Interviewer: The target is fructose-6-phosphate aldolase 1 from Gammaproteobacteria.

Target sequence: MEFYLDTADTAQVRQFIRSLPLSGVTTNPSLVAKVRRPLSDILNELRDMLGEKTRLFVQILANHPDKMVEEAIKLSEQHRNLVIKIPVTLSGLEAIKQLTAQNIPTLGTAVYGAGQGFFGSIGRSKLYRPLCQPY

Starting minibinder sequence: ERRVTVRDRERLDDLDDAVRVIIVFDRGGLRRVITARLVRVRGDDDTYIIIPDDGVTVEEIIAALQ

Designer: Every structure and outcome here is computed, with the predicted interface scored and nothing measured.

Interviewer: The first trial is Arg20Leu, on the binder's second strand. How does it fare?

Designer: It is far inferior by the score. Arg20 pairs its backbone with target Asp6, packs against it and forms a salt bridge to it. Leucine cannot supply the charge, which may be why the variant has no reliable predicted pose.

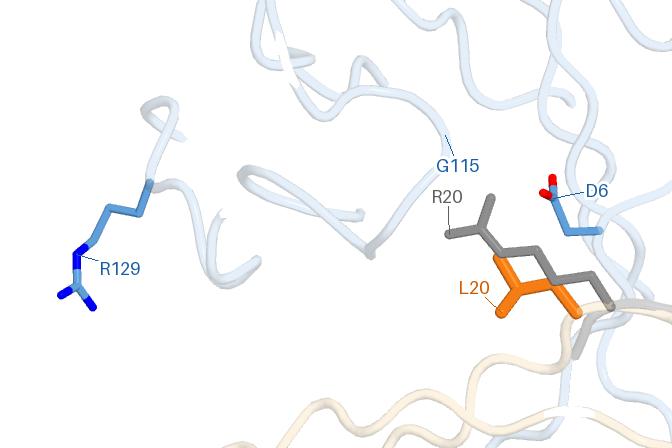
Arg20Leu near target Asp6 and Arg129, with the old side chain gray, the new one orange and target residues blue. Each close-up shows one of several predicted models, with close polar atoms joined by dashes; only those that persist from model to model count as bonds in the text.

Interviewer: What about Val19Ala, Phe25Ser and Arg31Ser together?

Designer: The score ranks them inferior. Val19 touches target Thr7, Gln12 and Phe16, and the shorter alanine loses Thr7. Ser25 gives up a faint contact with target Met1, while Ser31 rests against target Tyr128 in place of arginine's salt bridge to Glu2. Any of these losses could contribute.

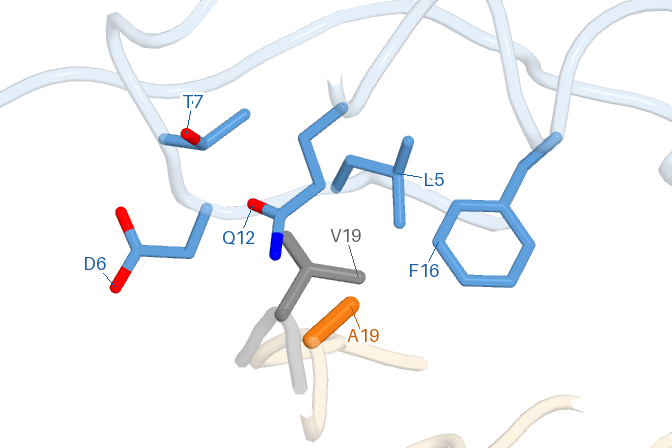
Val19Ala with target Thr7, Gln12 and Phe16.

Interviewer: And Arg31His, Ile34Thr and Tyr48His?

Designer: That combination is far inferior, with no dependable pose. In the parent sequence, Arg31 pairs with target Glu2, Tyr48 packs against target Phe16 and hydrogen-bonds to Ser19, and Ile34 has no stable contact. Histidine is shorter than arginine or tyrosine and mostly neutral, so both sites may suffer.

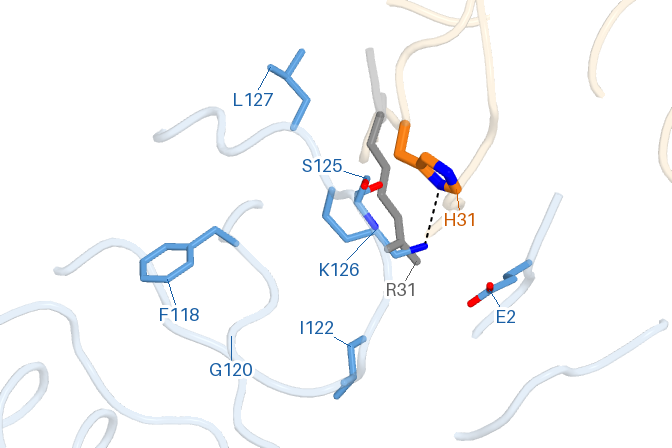
Arg31His with target Glu2, Phe118 and Leu127.

Interviewer: How do Val21Leu, Val24Ile and Leu38Glu compare?

Designer: They are inferior by a wide margin, and the binder cannot be placed with confidence. Val21 normally sits against target Phe3, Val24 against Tyr4 with its backbone bonded to Glu2, and Leu38 against Phe16 and Leu20. A charge beside those last two hydrophobic residues is a plausible cost, though the enlarged strand residues could also interfere.

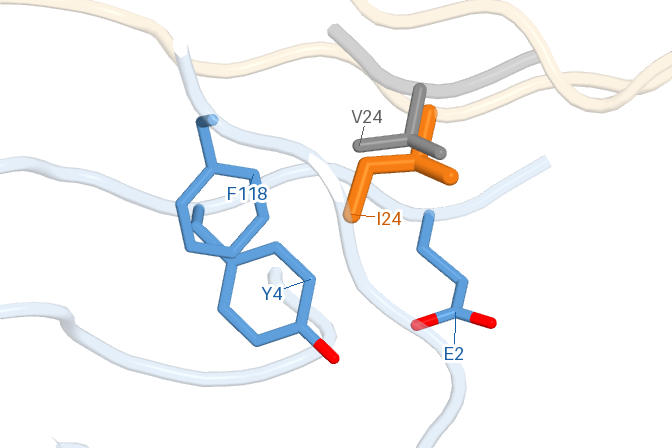
Val24Ile with target Glu2, Tyr4 and Phe118.

Interviewer: What does Arg20Ile do?

Designer: By the score, it is far inferior. Isoleucine keeps the backbone hydrogen bond and packing with target Asp6 but loses the salt bridge. The binder shifts, gaining some hydrophobic contacts elsewhere while Tyr48 loses its hydrogen bond to target Ser19. Together with the leucine result, this suggests that arginine's charge matters here.

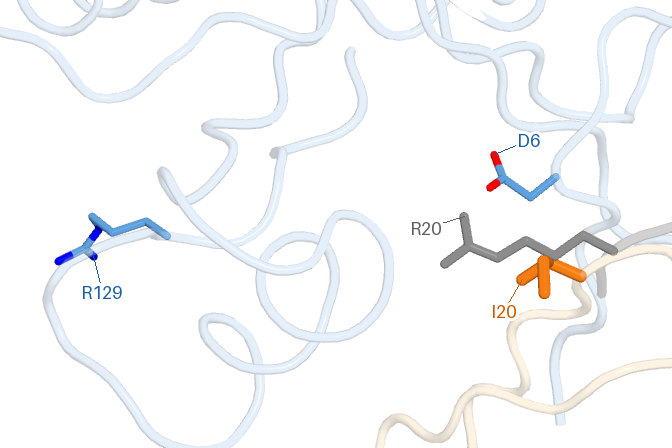
Arg20Ile with target Asp6 and Arg129.

Interviewer: Next door, what happens with Val19Thr?

Designer: The result is far inferior to the parent sequence. The pose moves, and threonine touches only target Phe16, losing Thr7 and Gln12. Threonine has nearly valine's shape with a hydroxyl replacing a methyl, so this site seems to prefer a nonpolar group.

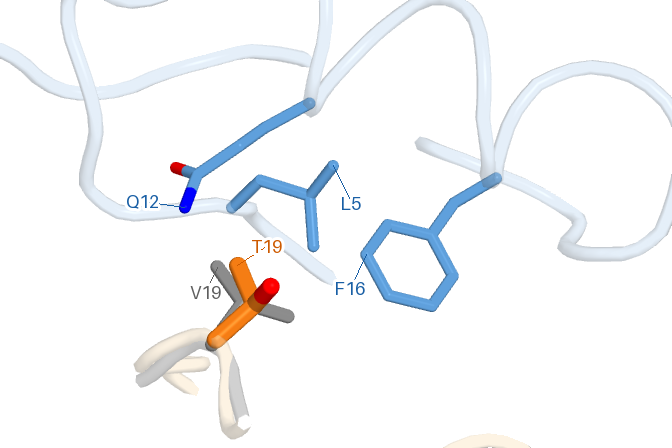
Val19Thr with target Leu5, Gln12 and Phe16, the old binder overlaid on the new pose.

Interviewer: And Val21Ala, on the same strand?

Designer: It scores as inferior. Alanine still touches target Phe3, and binder Leu38 and Arg40 gain contacts with target Phe3 and Phe16, but Arg20 loses its salt bridge to Asp6. Valine favors strands more than alanine does and may help hold its neighbor in position.

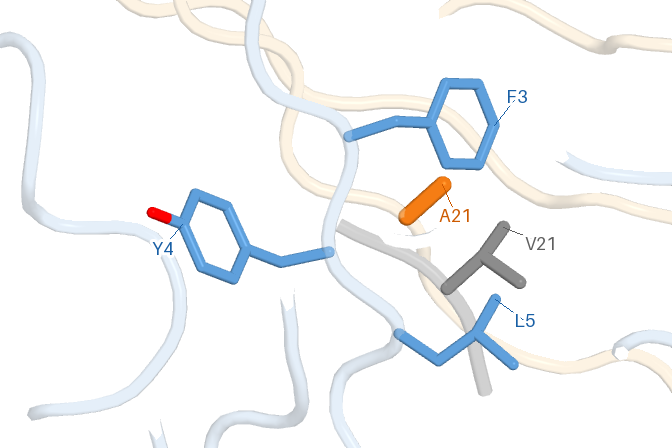
Val21Ala with target Phe3, Tyr4 and Leu5.

Interviewer: What comes of Ile22Pro, Asp46Glu and Asp54Asn?

Designer: A far inferior score, and no trustworthy pose. The two aspartates sit in loops without lasting target contacts, whereas Ile22 pairs its backbone with target Tyr4 and packs against Asp6 and Thr26. Proline lacks the amide hydrogen used in strand pairing, making it the likeliest cause, though it is not tested alone.

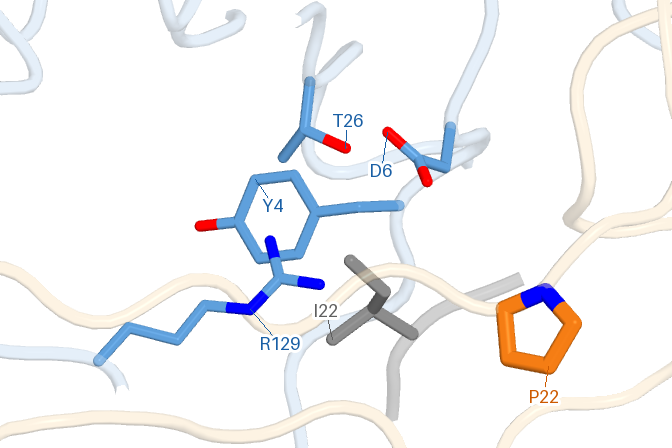
Ile22Pro with target Tyr4, Asp6 and Thr26, the variant overlaid on the earlier design's pose.

Interviewer: How does Arg31Ile fare, on the third strand?

Designer: It is inferior by the score. Isoleucine packs against target Tyr128, and binder Val24 and Phe25 gain contacts with target Tyr128 and Met1. That extra packing apparently does not repay the lost salt bridge to target Glu2, which the serine variant also gives up.

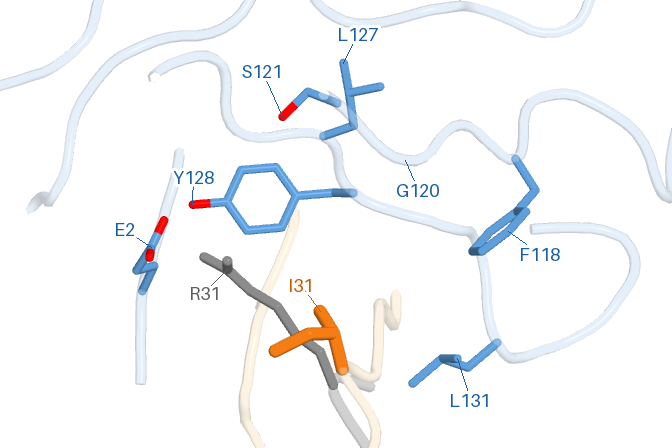
Arg31Ile with target Glu2, Tyr128 and Leu131.

Interviewer: What about Ile34Gln, Asp46Gln and Val56Tyr?

Designer: These come out far inferior, with no reliable placement. None of the original residues, on the third strand or in the loops, consistently touches the target, so the contacts do not explain it. An effect on the binder's own fold is possible.

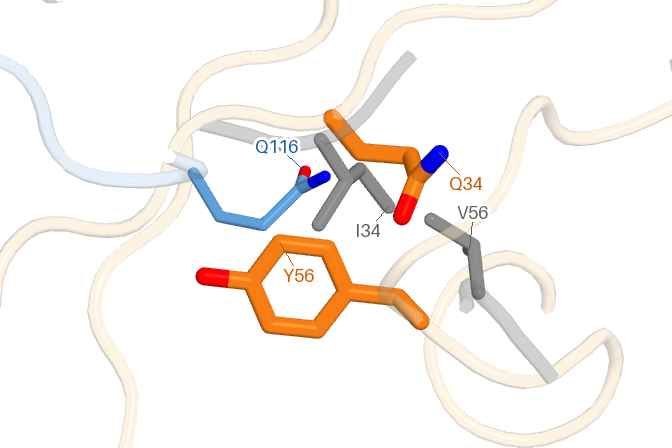
Val56Tyr and Ile34Gln with target Gln116, the variant overlaid on the earlier design's pose.

Interviewer: And Val4Ile, Leu38Ile and Arg40Gln?

Designer: This variant is superior by the score and becomes the parent sequence. On the third strand, Arg40 only grazes target Gln15, whereas glutamine hydrogen-bonds to it. Ile38 preserves leucine's packing against target Phe16 and Leu20, and position 4 stays out of contact. The new bond between amide-bearing residues is an appealing explanation, but the three substitutions share the result.

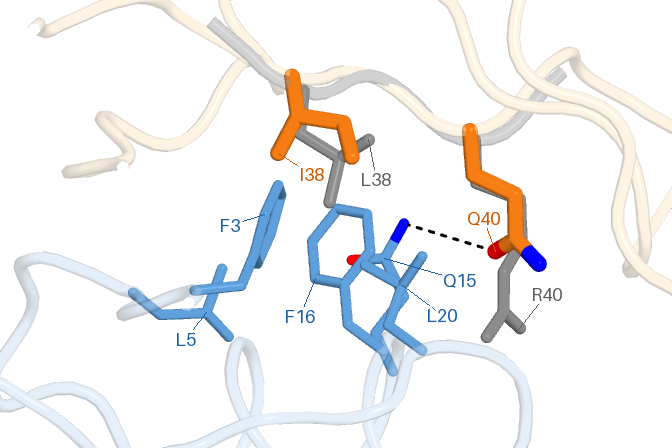
Leu38Ile and Arg40Gln with target Gln15, Phe16 and Leu20.

Interviewer: From there, what do Thr35Ile, Asp45Ile and Ala64Met give?

Designer: A design that is far inferior by the score. Position 35 still has no stable contact, loop residue 45 brushes target Ser19 and now Arg18, and helix residue 64 still only skims target Met1. Binder Phe25 even gains packing against Met1. These small differences leave the large drop unexplained.

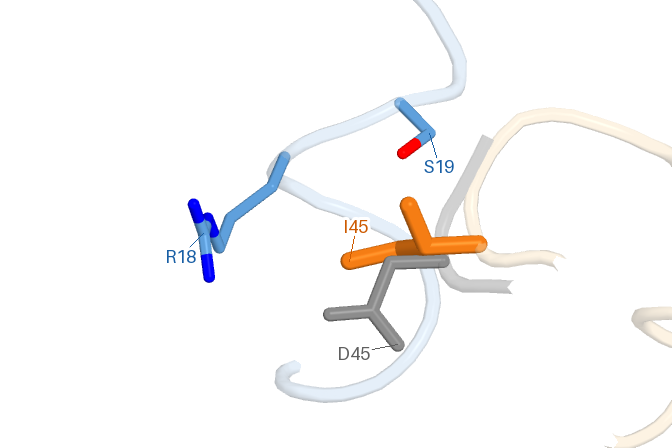
Asp45Ile with target Arg18 and Ser19.

Interviewer: What happens with Arg2Pro, in the binder's opening loop?

Designer: It ranks superior and is carried forward. Arginine lies against target Pro21 in the parent sequence, while proline settles against Ser19 and Leu20. Binder Ile38 loses its contact with Leu20, and Tyr48 its packing against Ser19. A compact, rigid ring may suit this target loop better than a long charged chain.

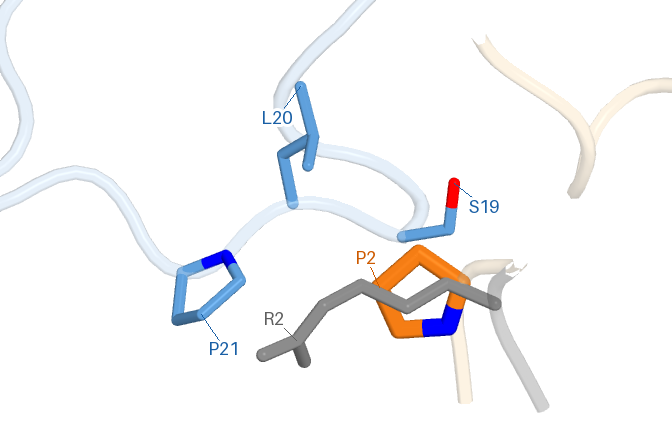
Arg2Pro with target Ser19, Leu20 and Pro21.

Interviewer: How about Pro2Ile, Ile22Met and Tyr48Leu?

Designer: The score finds them inferior. Ile2 keeps target Ser19 but loses Leu20. Met22 retains the backbone bond to target Tyr4 and the contact with Thr26, trading packing on Asp6 for Tyr4 and Phe57. Leu48 still touches target Phe16 and Leu20 but has no hydroxyl to bond with Ser19. The pose also shifts, taking binder Ile38 and Ile50 off target Phe3, so several causes are possible.

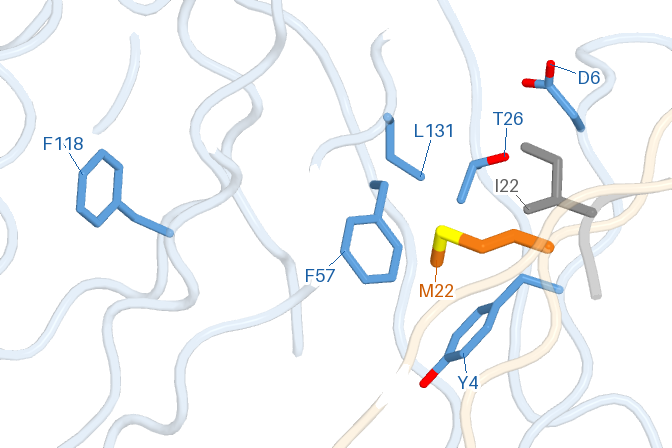
Ile22Met with target Tyr4, Asp6, Thr26 and Phe57.

Interviewer: And the loop substitutions Asp8Arg, Asp45Pro and Asp46Asn?

Designer: Together they are superior, and all enter the parent sequence. The pose shifts, but their own contacts do not account for the gain. Arg8 makes no steady contact, Pro45 keeps aspartate's backbone hydrogen bond to target Ser19, and Asn46 remains at the edge of Ser19. A stiffer loop or less negative charge might help.

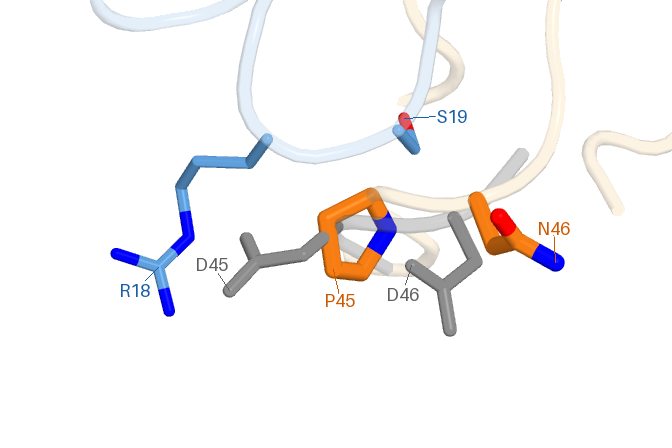
Asp45Pro and Asp46Asn with target Arg18 and Ser19.

Interviewer: What do Val19Leu, Phe25Met and Tyr48His do?

Designer: They leave the design inferior by the score. Leu19 touches the same target residues as valine now does, Leu5, Thr7, Gln12 and Phe16, and Met25 packs more closely against target Met1. His48 keeps target Phe16 but leaves Ser19 and Leu20, hydrogen-bonding to Gln15 instead. As the binder shifts, its Gln40 loses the bond to Gln15, and Pro2 and Ile38 lose Leu20 and Phe3. That rearrangement may outweigh the new contacts.

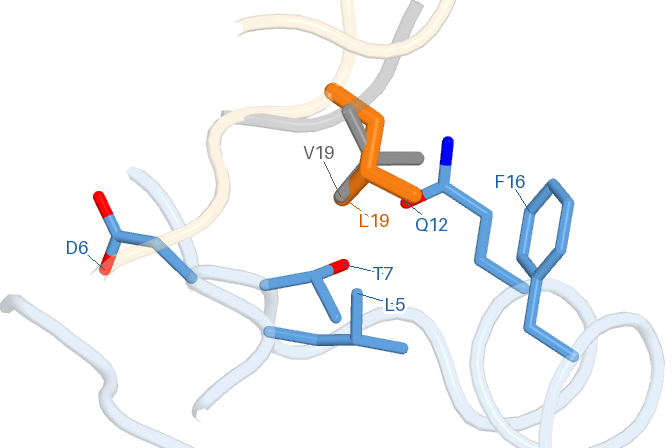
Val19Leu with target Leu5, Thr7, Gln12 and Phe16.

Interviewer: And Asp14Thr, Ile23Leu and Leu30Arg?

Designer: Compared with the parent sequence, they are inferior. Positions 14 and 30 make no lasting contact before or after. Ile23 touches target Met1 and Phe3, whereas leucine keeps only Phe3, and binder Ile50 loses Phe3 as the pose moves. Isoleucine's branching near the backbone may fit this strand better, though the trial does not isolate it.

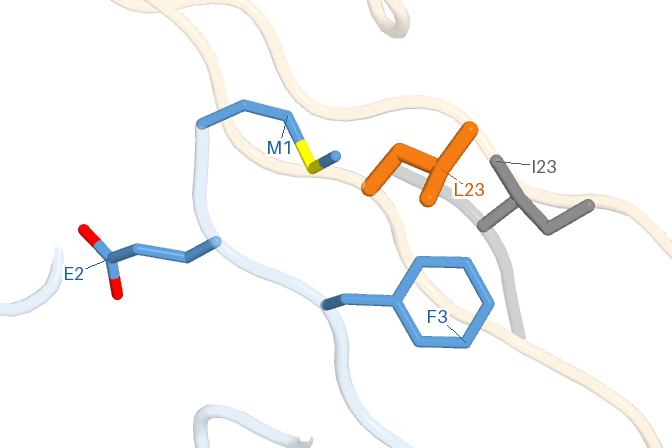
Ile23Leu with target Met1, Glu2 and Phe3.

Interviewer: Which design is best overall?

Designer: The one carrying Arg2Pro, Val4Ile, Asp8Arg, Leu38Ile, Arg40Gln, Asp45Pro and Asp46Asn. It is far superior to the start by the score, and its interface is predicted with confidence.

Final sequence: EPRITVRRRERLDDLDDAVRVIIVFDRGGLRRVITARIVQVRGDPNTYIIIPDDGVTVEEIIAALQ

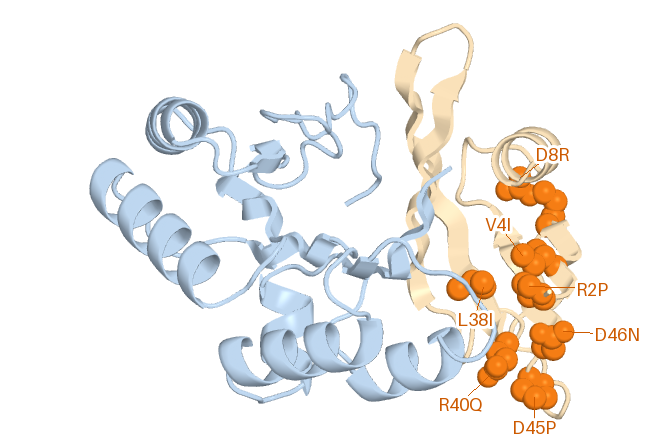
The final complex, with the target pale blue, the binder pale orange and side chains that differ from the start as orange spheres.

Interviewer: What does this target want from a binder?

Designer: The predictions favor a strand paired with the target's first strand, with the backbones of binder Arg20, Ile22 and Val24 bonded to target Asp6, Tyr4 and Glu2. They favor arginine at binder positions 20 and 31, forming salt bridges to Asp6 and Glu2. They also favor branched, nonpolar side chains along that strand, with Val19 against target Leu5, Thr7, Gln12 and Phe16, and Val21 and Ile23 against Phe3. Binder Ile38, Ile50 and Leu65 add to the packing around Phe3.

Along the target's helix and following loop, the favored design places Pro2 against Leu20, uses Gln40 to hydrogen-bond with Gln15, and has Tyr48 both covering Phe16 and bonding to Ser19, which the backbone of Pro45 also engages. Of these, only Pro2 is tested alone.

The predictions argue against hydrophobic replacements for either arginine, a polar residue at binder position 19 and a smaller one at 21. More tentatively, since the evidence comes from combined substitutions, they discourage proline in the pairing strand, a negative charge at 38 and replacing Tyr48.